# Fitting a nanobody to a basic, helical surface

A surface rich in lysine and arginine poses a chemical problem: a binder must accommodate its charges while covering the nonpolar side chains between them. This site, on tumor necrosis factor alpha-induced protein 8-like protein 2 A, combined such helices with histidine-bearing turns and loops. The binder was a nanobody, numbered sequentially along its chain.

Target: MEAFSSKDMAMQAQKKILSRMASKSVAQMFIDDNSSEVLDELYRVSKEHSGNRAEAQKVVKNMIKIAVKVGVLFRHEKFSAEELSIAQEFRKKLHHGAMTAISFQEVEFTFDKSVMINLLSDCRDLLLKLVEKHLTPKSLDRIRHVFNHYSNPELLTHLYDPQGNLWSNLSKICSGLNRMIEEGKL

Starting nanobody: QVQLQESGGGLVQAGGSLRLSCAASGSIDDILAMGWYRQAPGKEREFVAGILLEVYPEYADSVKGRFTISRDNAKNTVYLQMNSLKPEDTAVYYCAVAVIDIGSRPISDSSVYDYWGQGTQVTVSS

This is the structural model for those sequences.
Amino acid sequence: MEAFSSKDMAMQAQKKILSRMASKSVAQMFIDDNSSEVLDELYRVSKEHSGNRAEAQKVVKNMIKIAVKVGVLFRHEKFSAEELSIAQEFRKKLHHGAMTAISFQEVEFTFDKSVMINLLSDCRDLLLKLVEKHLTPKSLDRIRHVFNHYSNPELLTHLYDPQGNLWSNLSKICSGLNRMIEEGKL
Amino acid sequence: QVQLQESGGGLVQAGGSLRLSCAASGSIDDILAMGWYRQAPGKEREFVAGILLEVYPEYADSVKGRFTISRDNAKNTVYLQMNSLKPEDTAVYYCAVAVIDIGSRPISDSSVYDYWGQGTQVTVSS
């Protein structure tokens, strides 16, 4: 099996899942064309930083699996009123994190990896709390895997280096995040 | 491509028990639902039991309290423990899995399932 075919199958599965999820409610933040573009760039960032295609594929697949499962839980009304409040807090924190990520690229000399790590950790903890009664430990580990992967200080330093080879990937991520915010989806 | 391997069917006397299993293999990314359906001679295929995601069992009223569905997520395997079997439970039992998207449809809606097994015969003698 060539590396090309493994990469293509992971990307095809990502696109298929994203294109099949209906534009409804909380799950919409990960499913449209902007979400697919952001996921593609997150894959490229992970692969380029680590040099590990298998790990980068795993992280992106875990993001897709989480998004699909959260969407199913929501559409099948499995969340209590209290849990829906946690979902709103998660959305607010994710929005704040996205705005901060964009601002750190737009405004020179403002990047602070500790702020990004804390925001990502808060998002992780809120999402875990939201789904802990609904998913198995394996699925909770997928959530931890995704957020811990992108909270890596060396990855964030590499990503935000204006002279580094990930700066254009960051710009595409931020553009996608900004479009999601403008559309009211993030 | 997904392949489903069913086992555990057979002949049992009324009041007895059987345990069906179904292992899903092949190109599976993740399973959104696994379920069991049955079809008696001359009847429509009907929902028996299913598991939504990893933890939410659902049962047809006719089997509630007698049948227990469980899932081994590491093996992508679903089990149906059938207790207090009745002659009315005689049917071919089919395993089904949903891997693509189920939307808002309940897992008792057979249209959510993407792959189906070949079936295993369960015969309950009176």
């Amino acid at each position: 099996m060539e590396a090309f075919s493994s990469k293509d199958m992971a990307m095809q599965a990502q696109k298929k899942i994203l294109s099949r999820m209906a534009s409804k409610s909380v799950a919409q933040m990960f499913i449209d064309d902007n979400s697919s573009e952001v996921l593609d760039e997150l894959y490229r960032v992970s692969k380029e930083h680590s040099g590990n295609r298998a790990e980068a594929q795993k992280v992106v697949k875990n993001m897709i699996k989480i998004a699909v499962k959260v969407g199913v839980l929501f559409r099948h009304e499995k969340f209590s009123a209290e849990e829906l409040s946690i979902a709103q807090e998660f959305r607010k924190k994710l929005h704040h994190g996205a705005m901060t990520a964009i601002s750190f690229q737009e405004v020179e000399f403002t990047f602070d990896k500790s702020v990004m790590i804390n925001l990502l950790s808060d998002c992780r903890d809120l999402l875990l709390k939201l789904v802990e009664k609904h998913l198995t430990p394996k699925s909770l580990d997928r959530i931890r895997h995704v957020f811990n992967h992108y909270s890596n200080p060396e990855l964030l330093t590499h990503l935000y280096d204006p002279q580094g080879n990930l700066w254009s990937n960051l710009s595409k991520i931020c553009s996608g995040l900004n479009r999601m915010i403008e559309e009211g989806k993030l | 491509q997904v392949q489903l391997q069913e086992s555990g069917g057979g002949l049992v006397q009324a009041g007895g028990s059987l345990r069906l299993s179904c292992a899903a293999s092949g190109s599976i990314d993740d399973i959104l639902a696994m379920g069991w359906y049955r079809q008696a001679p001359g009847k429509e295929r009907e929902f028996v039991a299913g598991i939504l995601l990893e933890v939410y069992p659902e049962y047809a009223d006719s089997v509630k309290g007698r049948f227990t569905i469980s899932r081994d997520n590491a093996k992508n395997t679903v089990y149906l423990q059938m207790n207090s079997l009745k002659p009315e439970d005689t049917a071919v039992y089919y395993c089904a899995v949903a891997v693509i998207d189920i939307g808002s449809r309940p897992i008792s809606d057979s249209s959510v399932y993407d792959y189906w097994g070949q079936g295993t015969q369960v015969t309950v003698s009176s």

All structures and binding effects were predictions from modelled interfaces, not measurements. Each step made several swaps in the reference, the best design so far, and these were kept only if predicted binding improved.

## Step 1: D101→Y/S104→T

In the binder's CDR3 loop, D101 formed a salt bridge with target R75, while S104 grazed R75 and H76. Per the model, D101→Y/S104→T probably impaired recognition. No reliable pose emerged. Tyrosine cannot supply aspartate's negative charge, a plausible cost, although threonine's added branch may also have mattered.

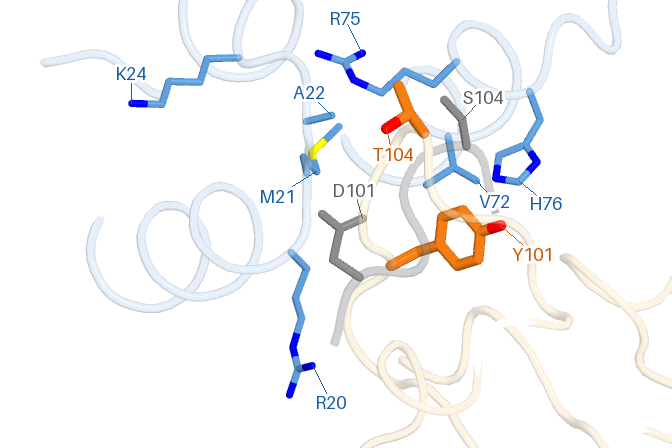
D101→Y/S104→T near target V72, R75 and H76, with old side chains gray, new ones orange and target residues blue. The close-ups each come from a single predicted structure, whose polar contacts are dashed; the discussion ignores those that don't recur across predictions.

## Step 2: L52→S/I100→Y

Binder L52, in CDR2, rested against target V72 and H76, and I100, in CDR3, against R20. In the L52→S/I100→Y variant, predicted recognition was far poorer than in the reference. Its placement was uncertain. Small, polar serine may have left V72 uncovered, but the tyrosine could share the blame.

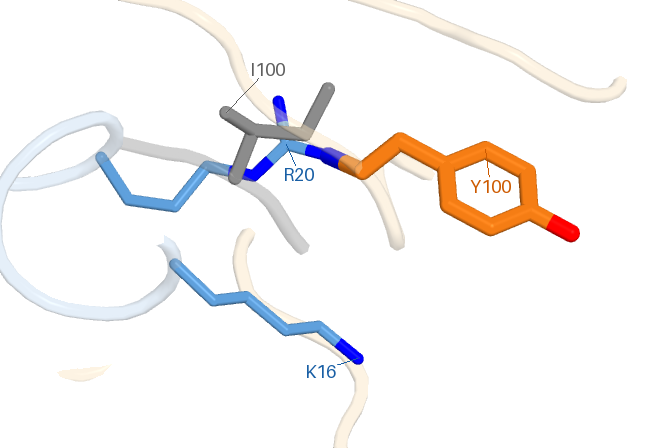
I100→Y near target K16 and R20.

## Step 3: V55→R/S104→G/R105→G

Binder V55, in CDR2, lay against target H134. S104 brushed target R75 and H76, and R105 only H76. The predicted consequence of V55→R/S104→G/R105→G was better binding, making this the new reference.

The pose shifted. R55 kept the H134 contact and hydrogen-bonded to the backbone of target H134 and L135, while binder Y56 lost its packing against H134. Both glycines remained marginal contacts. The new bonds may have helped, as may a more flexible CDR3 with less positive charge beside a basic helix.

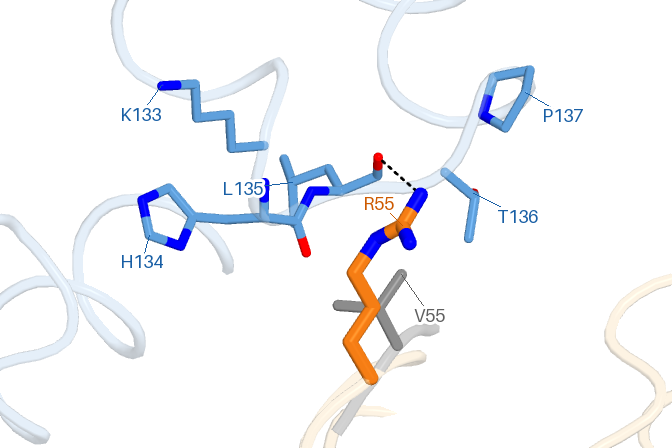
V55→R beside target H134, L135 and T136.

## Step 4: L53→I/G104→Y

Binder L53 nestled among target K69, V72 and L73, whereas G104 skimmed R75 and H76. According to the model, L53→I/G104→Y severely impaired recognition. No dependable pose resulted. Isoleucine branches closer to the backbone than leucine and might have fitted poorly, or tyrosine might have crowded CDR3.

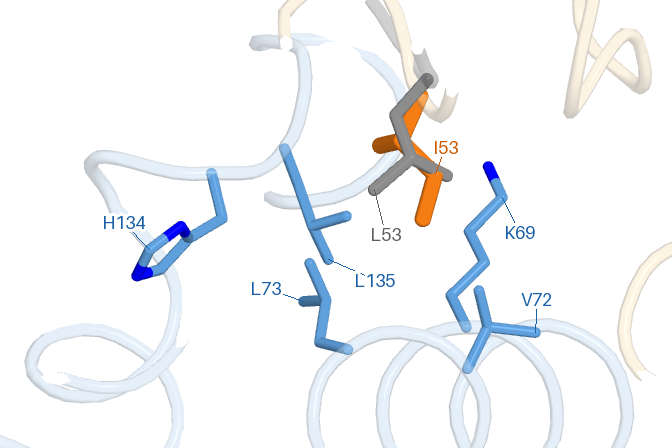
L53→I among target K69, V72 and L73.

## Step 5: R55→Y/Y56→D/I100→M

Binder R55 bonded to the backbone of target H134 and L135. Y56 leaned on target K78 and hydrogen-bonded to H134, and I100 now only grazed V68. In the R55→Y/Y56→D/I100→M variant, computed recognition fell far below the reference. The arrangement was unresolved. Altering both neighbors of the target's H134 loop may have removed too much support.

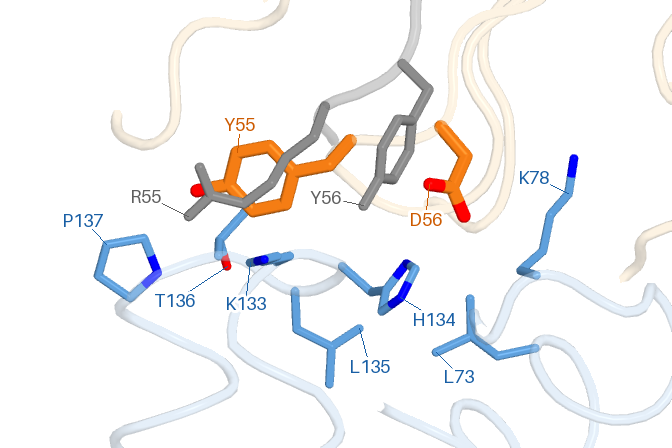
R55→Y/Y56→D near target K78, H134 and L135.

## Step 6: D30→K/D101→Y

Binder D30, in CDR1, touched target K65 and formed salt bridges with K69 and R142, while D101 paired with R75. For D30→K/D101→Y, the predicted consequence was much worse binding. The model found no convincing pose. Removing both acids and placing lysine among positive charges probably undermined electrostatic complementarity.

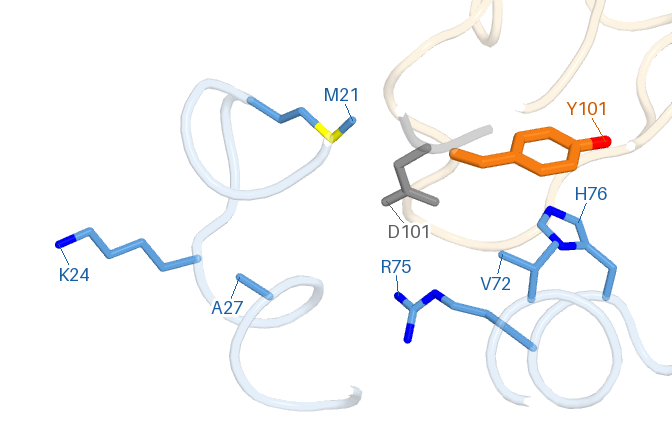
D101→Y near target V72, R75 and H76.

## Step 7: D30→Q/I102→D/G103→D

Binder D30 paired with target K69 and R142, I102 covered V72, and the G103 backbone hydrogen-bonded to H76. Per the model, D30→Q/I102→D/G103→D probably weakened recognition greatly. No pose could be trusted. Extra acid was evidently not enough: the swaps neutralized a well-placed charge and put another where a nonpolar side chain had met valine.

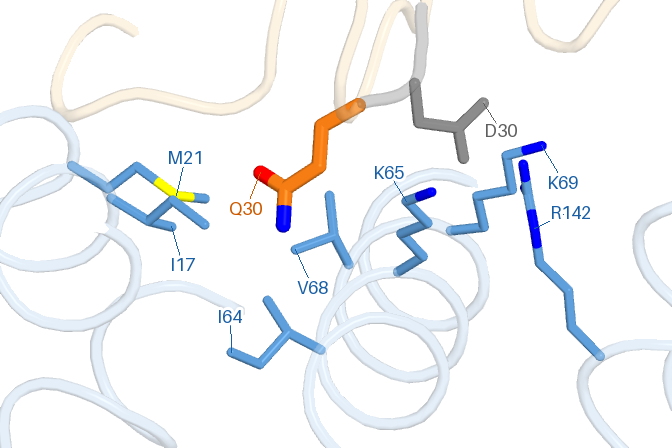
D30→Q near target K65, K69 and R142, with the variant laid onto the earlier pose.

## Step 8: R55→W/G104→Q

Binder R55 touched target H134 and bonded to its backbone and that of L135, while G104 lay at the edge of R75 and H76. In the R55→W/G104→Q variant, modelled recognition was poorer than in the reference.

In a shifted pose, W55 retained the H134 interactions but lost the L135 bond, and Q104 only brushed R75. Binder Y56 regained its packing against H134. Tryptophan may have suited this loop less well, or replacing glycine may have constrained CDR3.

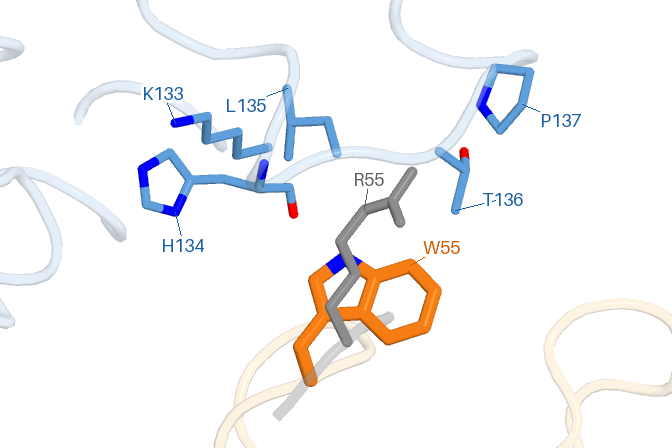
R55→W beside target H134, L135 and T136.

## Step 9: Y56→F/D101→Y

Binder Y56 contacted target K78 and hydrogen-bonded to H134, and D101 paired with R75. Y56→F/D101→Y carried a large predicted penalty in binding. The complex remained ill-defined. Phenylalanine lacks tyrosine's hydroxyl, so the variant may have lost a hydrogen bond along with the salt bridge.

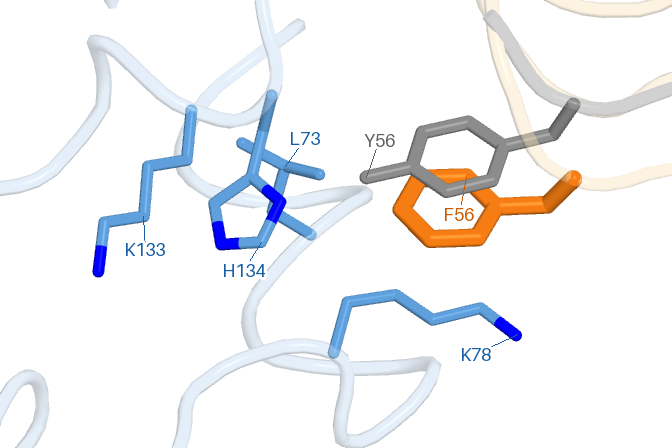
Y56→F near target K78 and H134.

## Step 10: L52→I/Y56→Q

Binder L52 covered target V72 and H76, while Y56 spanned K78 and H134. The model indicated that L52→I/Y56→Q sharply impaired recognition. It gave no secure placement. Glutamine can hydrogen-bond but lacks a flat ring, and isoleucine preserves leucine's size but not its shape, so either could have loosened the fit.

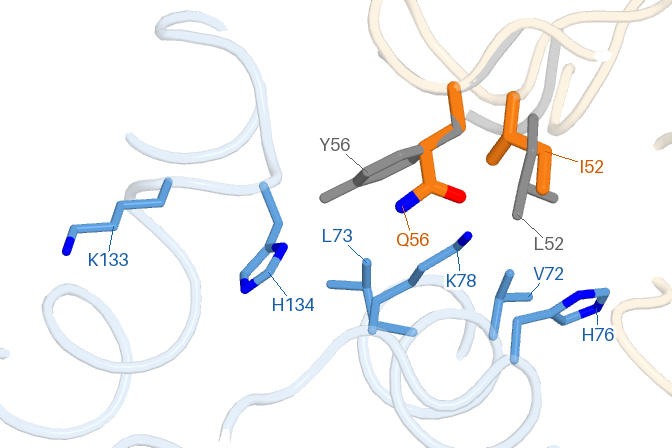
L52→I/Y56→Q near target V72, H76, K78 and H134, with the variant laid onto the earlier pose.

## Step 11: L53→G/Y56→F/D101→M

Binder L53 sat against target K69, V72 and L73, Y56 against K78 and H134, and D101 against R75. In the L53→G/Y56→F/D101→M variant, predicted recognition was far below the reference. No credible pose formed. A nonpolar side chain, a hydroxyl and a charge disappeared together, so their costs could not be separated.

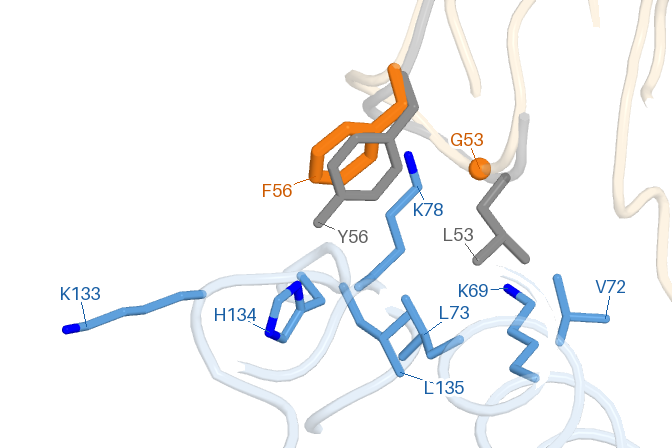
L53→G/Y56→F near target K69, L73, K78 and H134, with the variant laid onto the earlier pose.

## Step 12: L53→Y/R55→Q

Binder L53 occupied the patch formed by target K69, V72 and L73, and R55 engaged the backbone of H134 and L135. The computed consequence of L53→Y/R55→Q was much worse binding. The pose was indeterminate. Tyrosine may have been too bulky for leucine's place, and glutamine too short to reproduce arginine's bonds.

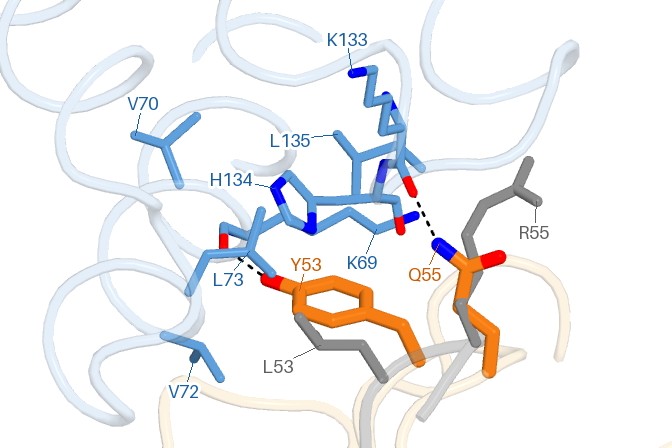
L53→Y/R55→Q near target K69, L73, H134 and L135.

## Step 13: E54→D/Y56→F

Binder E54 rested on target T136, and Y56 met K78 and hydrogen-bonded to H134. Per the model, E54→D/Y56→F probably damaged recognition badly. No trustworthy arrangement appeared. Both swaps were conservative, yet shortening the acid and deleting the hydroxyl could each have broken contact with the target's loop.

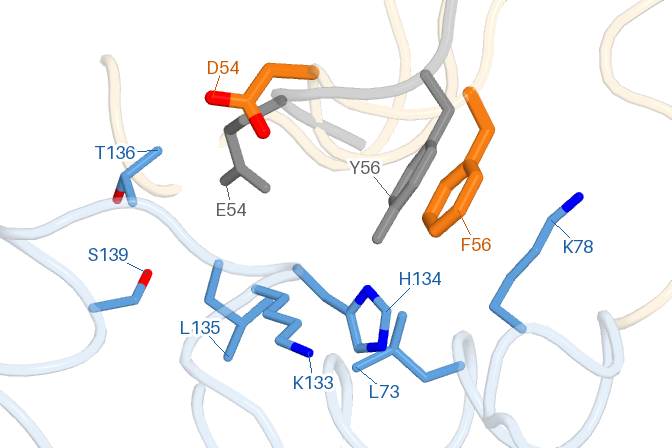
E54→D/Y56→F near target K78, H134 and T136.

## Step 14: L32→T/L52→I

Binder L32, in CDR1, lay over target V68 and V72, and L52 over V72 and H76. In the L32→T/L52→I variant, expected recognition was far poorer than in the reference. Docking geometry was uncertain. Both replacements branch near the backbone and may have covered the valines less effectively.

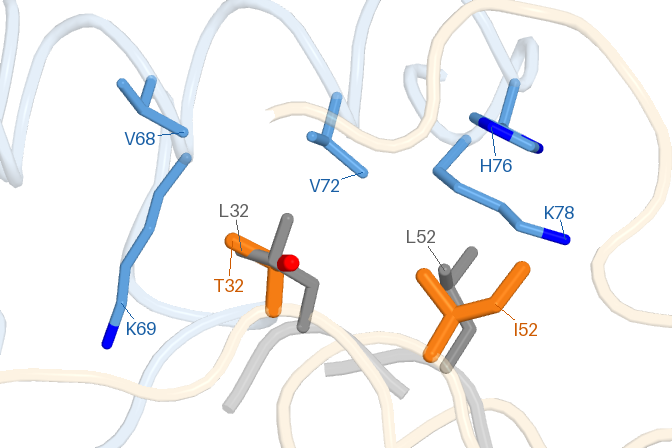
L32→T/L52→I near target V68, V72 and H76, with the variant laid onto the earlier pose.

## Step 15: I100→E/G104→A

Binder I100 made only glancing contact with target V68, as G104 did with R75 and H76. For I100→E/G104→A, the predicted consequence was worse binding. The pose moved, E100 stayed marginal, and A104 settled against R75. These contacts did not explain the decline.

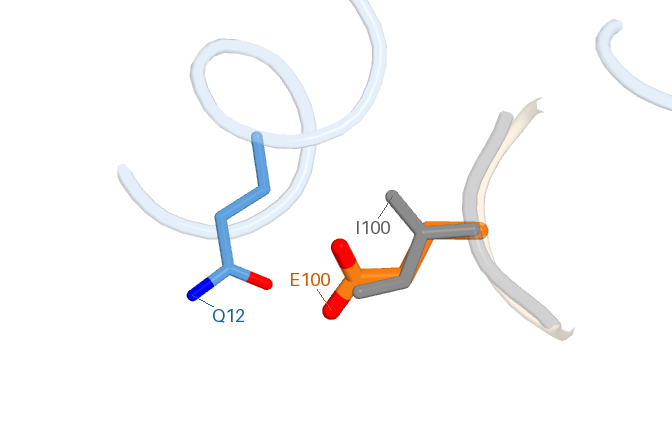
I100→E near target Q12, with the old binder laid onto the new pose.

## Step 16: I102→M/P106→R

Binder I102 covered target V72, while P106, also in CDR3, had no persistent contact. Per the model, I102→M/P106→R probably enhanced recognition, and the variant became the reference.

In the adjusted pose, M102 still covered V72, while R106 lay against target H76 and hydrogen-bonded to the R75 backbone. Binder L32 gained contact with target K69, and D101 gained contact with V68 and a backbone hydrogen bond to R75. Arginine's reach, release of proline's constraint or methionine's flexibility may have let CDR3 seat more closely.

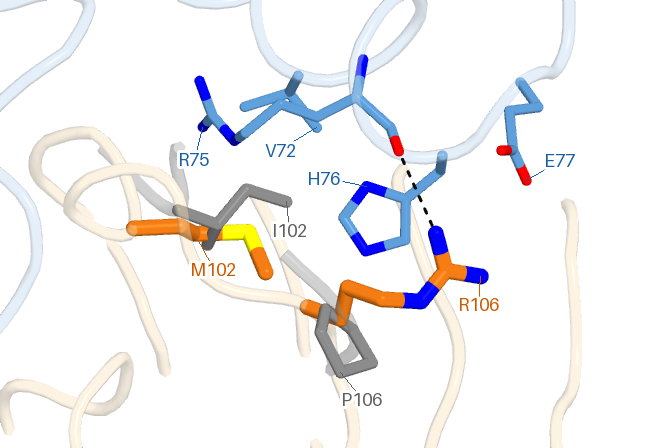
I102→M/P106→R near target V72, R75 and H76, with the old binder laid onto the new pose.

## Step 17: R55→S/I107→L

Binder R55 engaged target H134 and L135, and the I107 backbone hydrogen-bonded to H76. In the R55→S/I107→L variant, predicted recognition was poorer than in the reference.

The pose shifted, and neither new residue held a lasting contact. Binder R106 lost its hold on target R75 and H76, and D101 its backbone bond to R75. New contacts, from binder D29 to target K138 and from E54 to L135 and T136, apparently did not compensate.

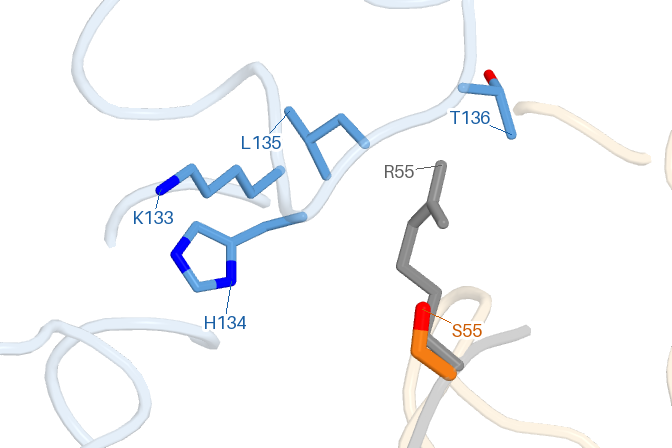
R55→S near target H134 and L135.

## Step 18: R55→F/S111→K

Binder R55 touched target H134 and bonded to the backbone there and at L135, whereas S111 had no regular contact. The predicted consequence of R55→F/S111→K was better binding, and both swaps were kept.

F55 exchanged the hydrogen bonds for packing across target H134, L135 and T136, and binder E54 gained contact with T136. K111 stayed out of steady contact. Broader coverage of the loop was the likelier cause, though a contribution from lysine was not excluded.

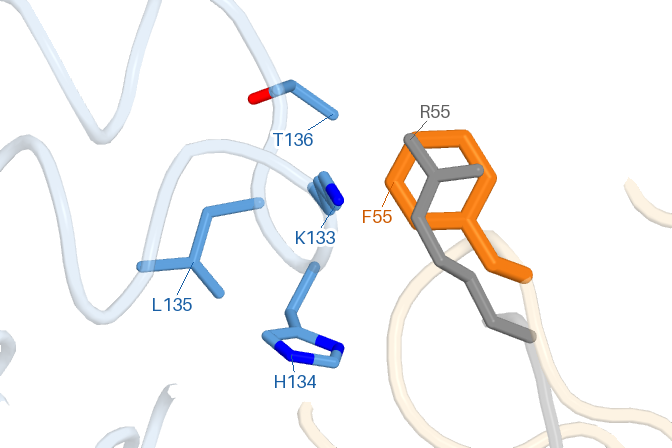
R55→F beside target H134, L135 and T136.

## What the target wants

The best design came from step 18 and was predicted to bind far better than the start, with a well-defined interface. It carried V55→F/I102→M/S104→G/R105→G/P106→R/S111→K.

Final nanobody: QVQLQESGGGLVQAGGSLRLSCAASGSIDDILAMGWYRQAPGKEREFVAGILLEFYPEYADSVKGRFTISRDNAKNTVYLQMNSLKPEDTAVYYCAVAVIDMGGGRISDSKVYDYWGQGTQVTVSS

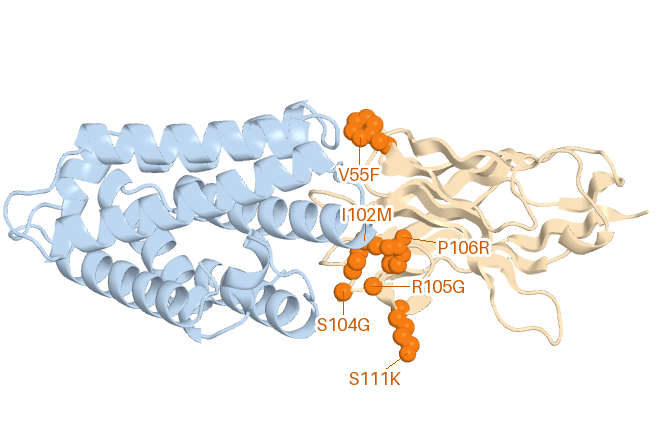
The final complex, with the target pale blue, the binder pale orange and side chains differing from the start as orange spheres.

The predictions favored a nonpolar center: binder leucines 32, 52 and 53 and methionine 102 over target V68, V72 and L73. Around it, they favored acids at binder 29 and 30 facing target R142 and, for D30, K69. Binder D101 was also worth retaining, although its original salt bridge gave way to packing against target I17 and V68 and a backbone bond to R75.

At the target's H134 loop, the preferred set was binder E54, F55 and Y56, with Y56 supplying a hydrogen bond. Arginine also served at 55, but variants carrying tyrosine, tryptophan, glutamine or serine there lost ground. Target R75 and H76 were best met by backbone bonds from CDR3, with glycine at 104 and an arginine at 106 that ultimately paired with target E77.

The predictions argued against reshaping the leucines, removing the acids at 30 or 101, replacing Y56 or enlarging G104. Because no swap was tested alone, these preferences rested on combinations.